The target was a putative RNase H-like HicB family nuclease from Acidobacteriaceae, possibly a single domain of it.

Target sequence: MTKTFLVVYAKVPGKNFAGQAPDVPGCVSAGDTLEEMRVMMREGLESHFQVMTEYGERLPEPATTSVDFKDDDFEDVEYFVVEHLQVEMPVQHHKGEAISA

Starting binder: VTVTFDARDLRPDELEDYRVHVTARGGRRVRARIRFDDDGRRLVVEPFDADPDNALNITLRKV

In silico complex, binder last:
């Protein structure tokens, strides 16, 4: 099962990209390229959701559809990238699949 | 390498109340010093065993 979350990548001048999902606080990613950000952000979100499932917590629903950037957001950021990232949601399915002959 | 993030949902004095994990690509655990910037809006991650890549995930979960 997959869900699609809005993610924001910020390019920090002279440094890296930093990424987060507004609907999933406490999950932050960093990388040097946009392609790397997608890998890291997906990996981070999937890991975070796995932990939430282990604690019996309800997974966040994608709710944010846009981001309004303010002037002070650009003082330390060269540009922002906003995209929708498809994430594999955890499935509580133990090994028990049918044996194929 | 120093990595900075917007940490507006996390107060500096609350950091010790959180389970904090820093991982590299593929989920490999990375030992790092974690602190807030002067504004308290950025999380600065300083790996002890510097991976030359900036590719990190930081997961914070209140215990």

All structures and binding effects described here were computed, not measured.

## Step 1: D6F, T23S, N57F

Binder D6 grazed target Q20, and T23 had no steady partner. N57, on the binder's last strand, hydrogen-bonded to target S29 and the M40 backbone and lay against M40 and G44.

Our calculations indicated that these substitutions favored complex formation, and the variant became the incumbent. F57 spread across target S29, M40, E43, G44 and S47, F6 packed on V8 and Q20 with a backbone hydrogen bond to Q20, and S23 brushed M40. Burying the rings probably outweighed the lost hydrogen bonds, helped by glycine leaving room on the target helix.

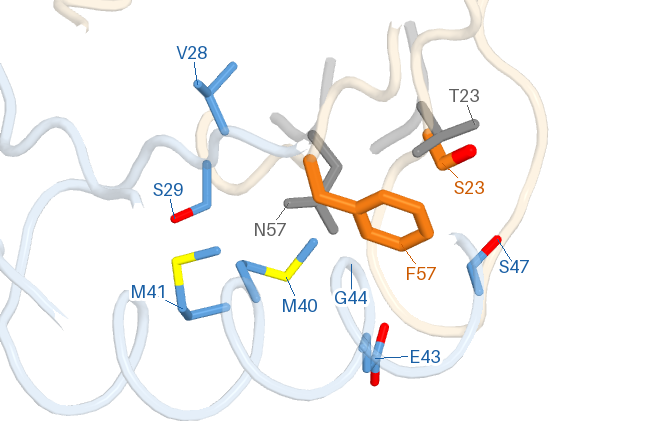
N57F and T23S near target S29, M40, E43, G44 and S47, with old side chains gray, new ones orange and target residues blue. In every panel, a dashed line is a polar contact in that particular model; the text goes by what most predictions agree on, which may be fewer bonds.

## Step 2: F5L, F6N, N54V

Binder F5 rested on target V28, F6 on V8 and Q20, and N54 hydrogen-bonded to D32.

The variant's predicted grip was far looser than the incumbent's. It had no reliable bound arrangement, so any reason is a guess: it gave up both aromatic rings and a polar partner for target D32.

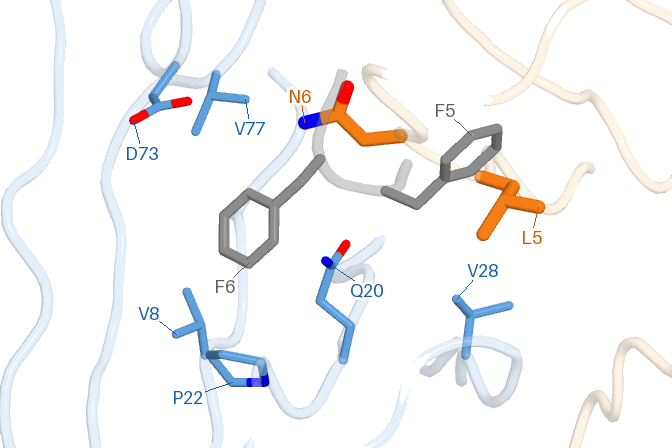
F6N and F5L overlaid on the earlier pose, near target V8, Q20 and V28.

## Step 3: R8A, R31P, N54T, I58L

Binder R8 and R31 had no steady contacts. N54 bonded to target D32, and I58 paired backbones with V28 while packing against it.

The set amounted to a large upgrade in predicted binding and was carried forward. A8 reached target V28, T54 and L58 kept their predecessors' partners, and P31 made no lasting contact. Binder F6 gained target G19, although salt bridges to E36 and D76 and a hydrogen bond to Y55 disappeared. A better nonpolar fit around V28 may have helped, but no substitution was isolated.

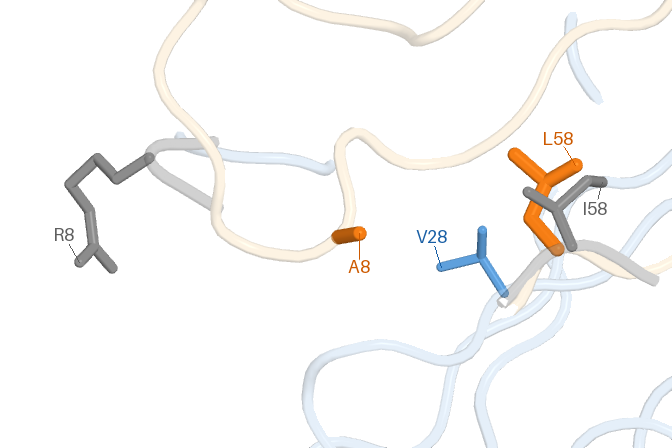
I58L and R8A beside target V28.

## Step 4: A24T, R41K, A55D

Binder A24 skimmed target M40 and E43, R41 lay against E75, and A55 packed on M40.

These substitutions greatly impaired predicted binding and were dropped. No trustworthy complex emerged. Aspartate at 55 would put a charge beside the target's nonpolar M40 and acidic E36, a plausible liability.

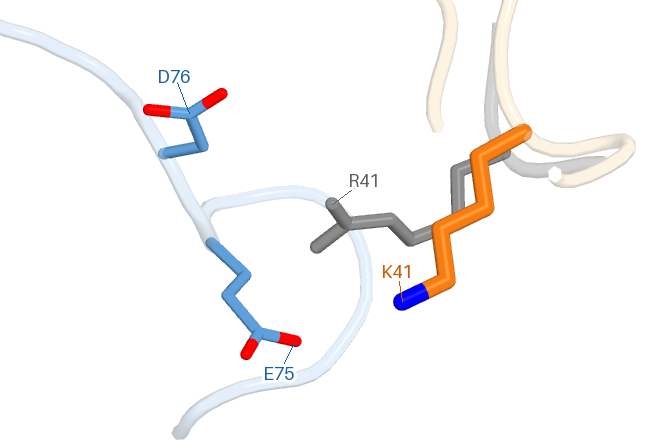
R41K overlaid on the earlier pose, near target E75 and D76.

## Step 5: V1P, T2Q, D53P

Binder T2 hydrogen-bonded to target K15, while V1 and D53 had no consistent partners.

This variant probably bound more tightly, by the calculations, and replaced the incumbent. Neither proline held a contact and Q2 only brushed target N16, but binder D9 now packed on target P25 and R25 regained M40. The substituted residues' contacts did not explain the gain; proline may have stiffened the binder's loops.

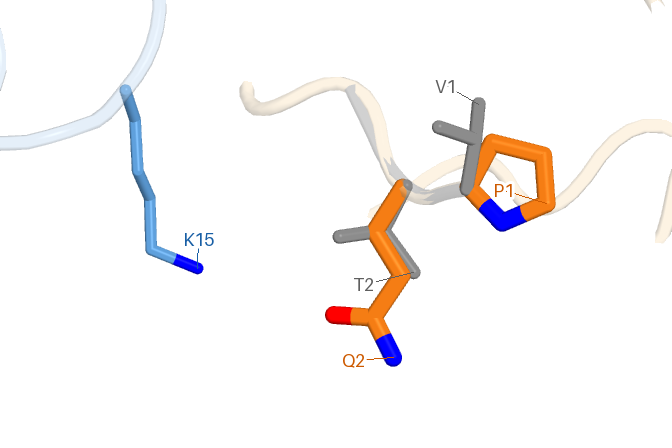
T2Q and V1P near target K15.

## Step 6: F5W, R42H, F57Y, L60I

Binder F5 covered target V28, S29 and A30, and R42 touched V12 and held D76 by a salt bridge and a hydrogen bond. F57 lay on the target helix around G44, and L60 paired backbones with target G26.

The calculations strongly disfavored this complex, and the incumbent stayed. Y57 and I60 preserved the old contacts, but W5 moved to target V77 and F80, and H42 scarcely reached D76. Tryptophan may have been too large for the original site, and histidine too short and weakly charged.

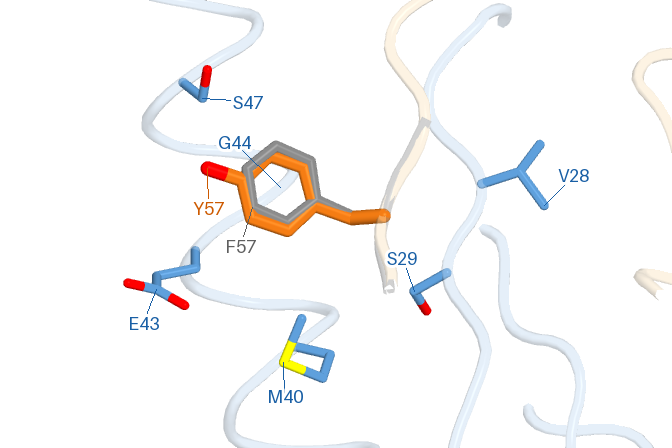
F57Y among target S29, M40, E43, G44 and S47.

## Step 7: F6Y, A24Y, G26N, F57Y

Binder F6 packed on target A10, A18, G19 and Q20. A24 grazed M40 and E43, binder G26 bonded to E43 through its backbone, and F57 covered the helix.

The modelled grip was much looser, so nothing was kept. Positions 24, 26 and 57 retained their partners, while Y6 only skimmed target A18, Q20 and D73. Its hydroxyl may have suited that largely nonpolar patch poorly.

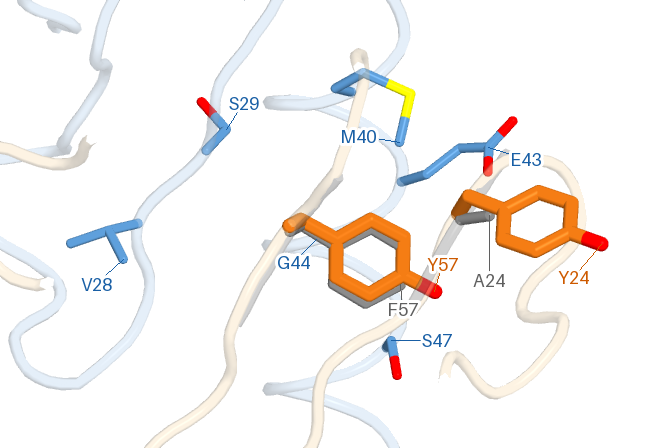
F57Y and A24Y near target M40, E43, G44 and S47.

## Step 8: Q2T, R25P, F57N

Binder Q2 brushed target N16, R25 lay on V39 and M40, and F57 spanned S29 and the helix.

The result was a major downgrade in predicted binding and was discarded. T2 and N57 recovered their earlier hydrogen bonds, but N57 packed only on target M40, and P25 lost V39. Coverage of the helix seemed to matter more than those bonds.

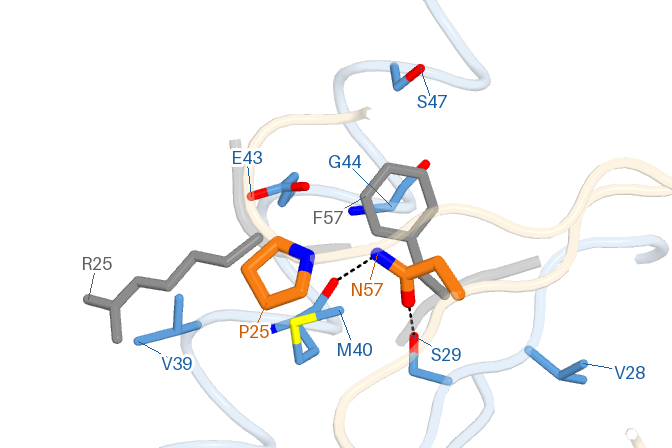
F57N and R25P near target S29, V39, M40 and G44.

## Step 9: Q2A, F5V, F57L

Binder Q2 barely met target N16, F5 covered V28 to A30, and F57 reached from S29 to S47.

Predicted binding suffered badly, leaving the incumbent in place. A2 had no steady partner, V5 kept only target V28, and L57 only G44. Being hydrophobic was apparently not enough, as the smaller side chains covered less than the flat rings.

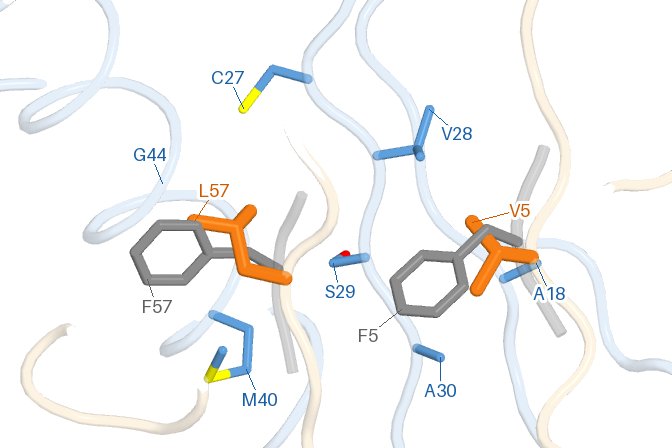
F57L and F5V near target V28, S29, A30 and G44.

## Step 10: Q2S, F6Y, R41Q

Binder Q2 grazed target N16, F6 sat on A10 and A18 to Q20, and R41 formed a salt bridge with E75.

The variant was probably a far weaker binder in the model and was set aside. S2 bonded to target K15, Y6 shifted to A18, Q20 and F74, and neutral Q41 lost the salt bridge. Binder D9 also came near the like-charged target D73, so electrostatics likely worsened along this acidic stretch.

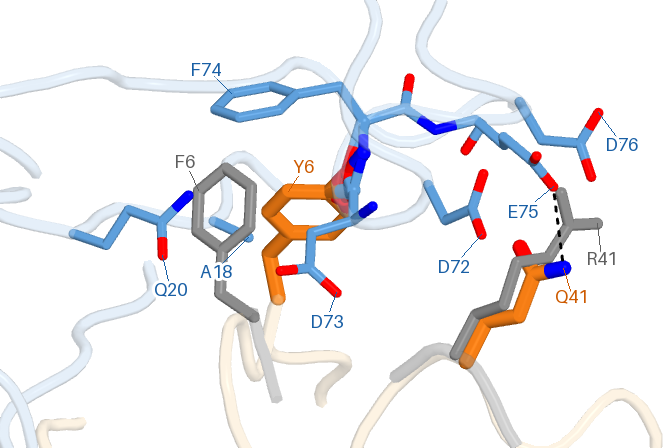
F6Y and R41Q near target A18, Q20, F74 and E75.

## Step 11: A24L, A55V, F57H, R61Y

Binder A24, A55 and F57 all bordered target M40. R61 packed on V51 and Y55 and formed a salt bridge with E57.

Our calculations weighed heavily against this complex, and it was rejected. Its placement was too uncertain to read contacts from. Crowding around target M40, a more polar ring at 57 and the missing charge at 61 were all possible causes.

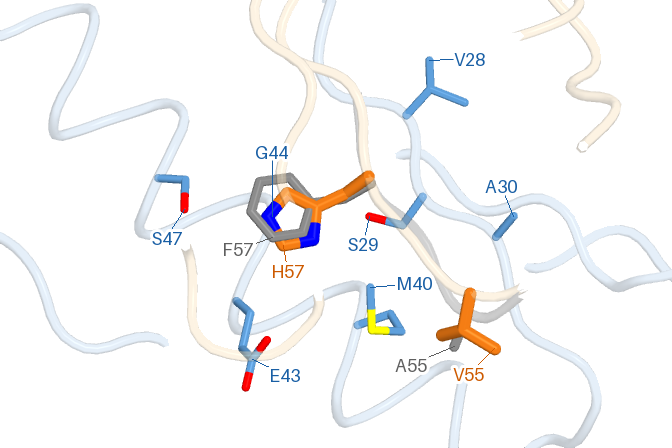
F57H and A55V near target A30, M40, E43 and G44.

## Step 12: V3L, T4H, G26K, R42L

Binder V3 skimmed target N16 and A30. The backbones of T4 and G26 bonded to target N16 and E43 respectively, and R42 held V12 and D76.

The predicted grip was looser, and the incumbent stood. L3 and H4 made only glancing contacts, K26 kept its backbone bond, and L42 retained target V12 but lost D76. Binder F5 slid from target V28, S29 and A30 to K15 and N16, suggesting that the first strand had shifted.

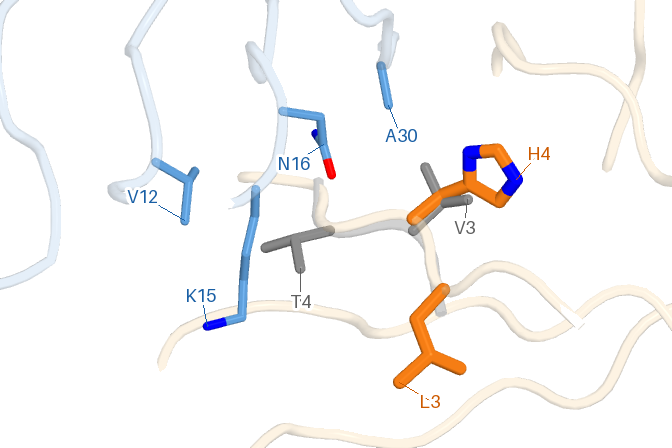
T4H and V3L near target K15, N16 and A30.

## Step 13: R25W, R42Y, T54R, L58Y

Binder R25 rested on target V39 and M40, R42 held D76, T54 bonded to D32, and L58 paired with V28.

This was a steep downgrade in computed binding and was not adopted. The binder found no dependable position. The added bulk may not have fitted, and tyrosine could not replace the charge facing target D76.

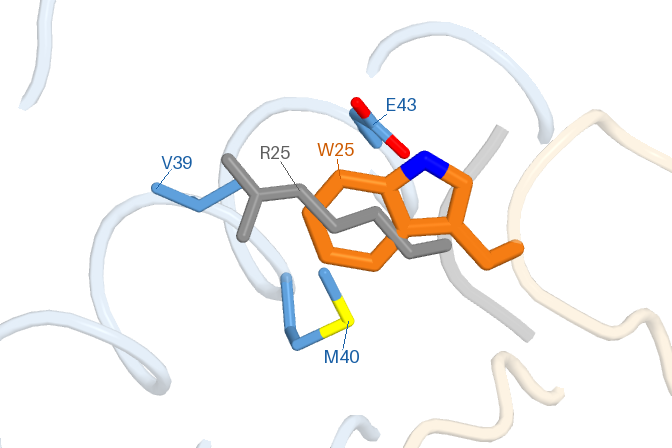
R25W near target V39, M40 and E43.

## Step 14: T4F, L56K, L58Q

Binder T4, L56 and L58 made backbone hydrogen bonds to target N16, A30 and V28 respectively, and L58 also packed on V28.

The substitutions severely impaired predicted binding and went no further. No credible complex formed in the model. Polar replacements for the leucines may have destabilized the strand that paired with the target.

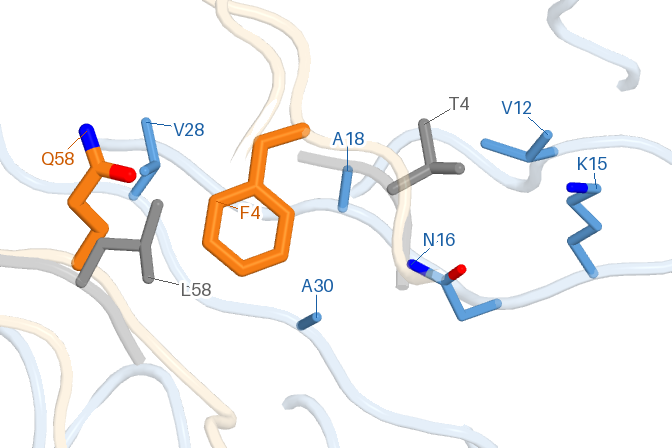
T4F and L58Q near target N16, V28 and A30.

## Step 15: T4V, F6P, T54G, T59S

Binder T4 bonded to target N16, F6 covered A10 and A18 to Q20, T54 bonded to D32, and T59 packed on H48.

The model put this variant far below the incumbent, which stayed. V4 kept the backbone bond and added target V12 and K15, while P6 moved to V12 and V77. G54 lost the D32 bond, S59 swapped packing for a hydrogen bond to H48, and binder F57 lost target M40. The new contacts apparently could not offset these losses.

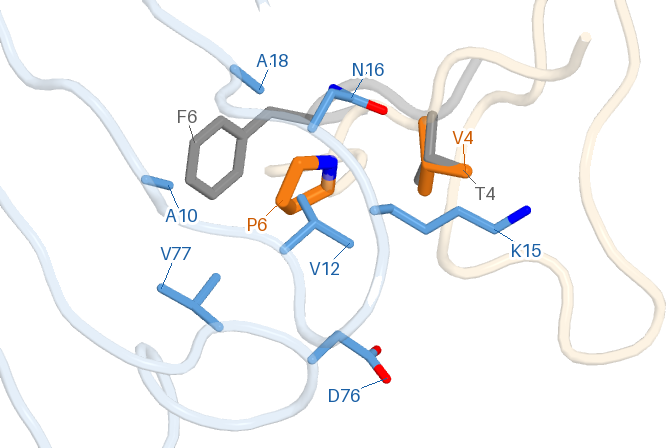
F6P and T4V near target V12, K15, A18 and V77, with the old binder overlaid on the new pose.

## Step 16: T4G, A24L, R25A

Binder T4 bonded to target N16, A24 brushed M40 and E43, and R25 covered V39 and M40.

Computed complex formation was much less favorable, so these were dropped. G4 lost its bond, L24 gained nothing, and A25 kept only target M40. Binder F6 left target A18, G19 and Q20, perhaps because flexible glycine loosened the strand leading to it.

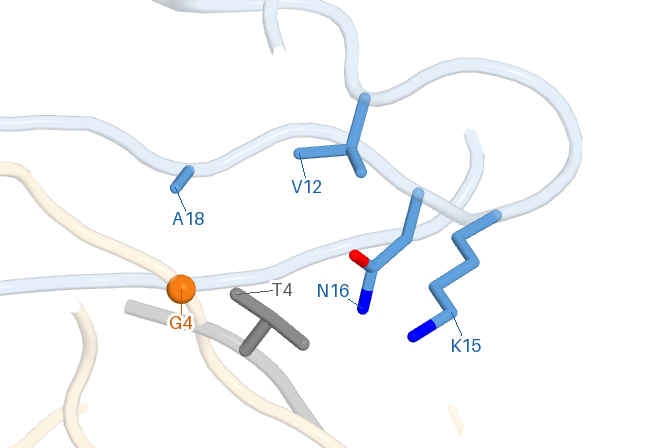
T4G near target V12, K15, N16 and A18.

## Step 17: A24F, R42F, A55V

Binder A24 and A55 flanked target M40, while R42 engaged V12 and D76.

The expected grip was far looser, and the incumbent was retained. No convincing bound structure appeared. Losing the salt bridge or crowding target M40 could have been responsible.

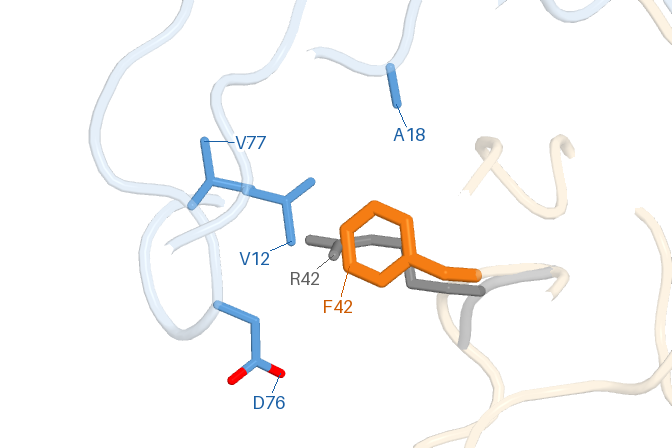
R42F near target V12, D76 and V77.

## Step 18: A8G, R42E, L58F

Binder A8 lightly touched target P25 and V28, R42 paired with D76, and L58 lay on V28.

The set was a large downgrade in predicted binding and was discarded. G8 lost contact, and E42 placed a negative charge beside target D76, likely repelling it. F58 kept target V28, but binder F5 lost S29 and A30, possibly displaced by the larger ring.

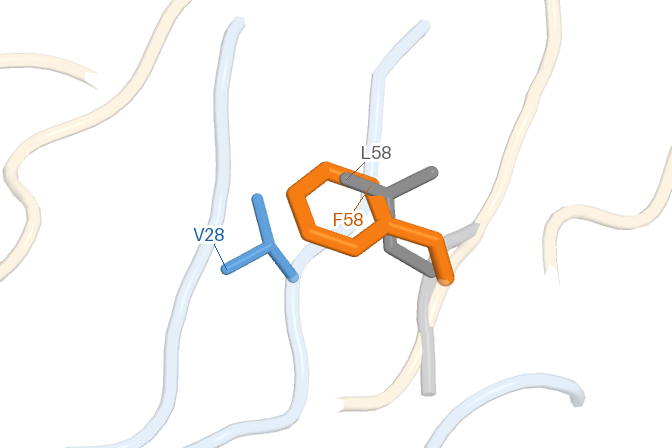
L58F beside target V28.

## Step 19: T4V, F6P, A8P

Binder T4 bonded to target N16, F6 packed on A10 and A18 to Q20, and A8 grazed P25 and V28.

Predicted binding was impaired, and the incumbent held. V4 and P6 made the same contacts as in step 15, binder F57 again lost target M40, and P8 had no steady partner. The milder penalty hinted that T54G or T59S had cost something in step 15, although A8P also differed.

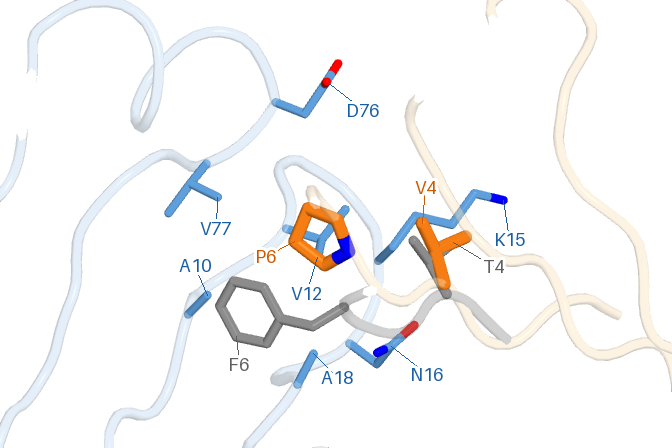
F6P and T4V beside target A10, V12, N16 and V77, with the old binder overlaid on the new pose.

## What the predictions favor

The best design came from step 5 and combined the substitutions of steps 1, 3 and 5. It had a confidently modelled interface and was predicted to bind far better than the start.

Final binder: PQVTFFAADLRPDELEDYRVHVSARGGRRVPARIRFDDDGRRLVVEPFDADPPTALFLTLRKV

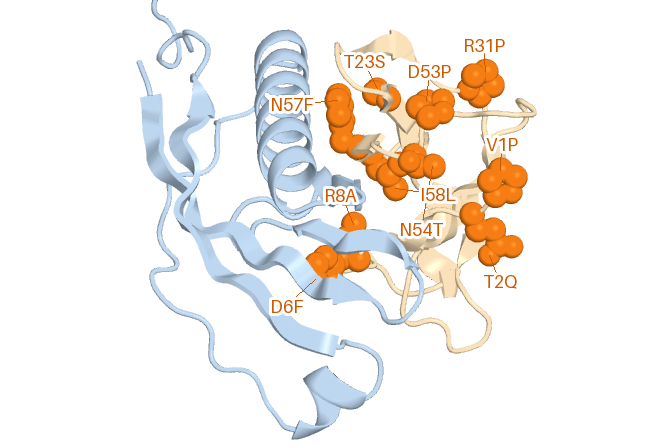
The final complex, with the target pale blue, the binder pale orange and side chains that differ from the start as orange spheres.

Substitutions always came in groups, so preferences at single positions are inferences. The predictions favor a binder strand, L56 to L60, that pairs backbones with target A30, V28 and G26, with leucine at 58. They favor phenylalanine at 57 against the target helix around G44, at 5 over V28 to A30, and at 6 over A10 and A18 to Q20.

Around that core, they favor arginines at binder 41, 42 and 61 facing target E75, D76 and E57, and at 25 lying along V39 and M40. Threonine suits 4, 54 and 59, next to target N16, D32 and H48, and alanine suits 24 and 55 beside M40. They argue against shrinking the phenylalanines or making them more polar, adding bulk near target M40 or V28, and removing or reversing the positive charges that face the target's acidic residues.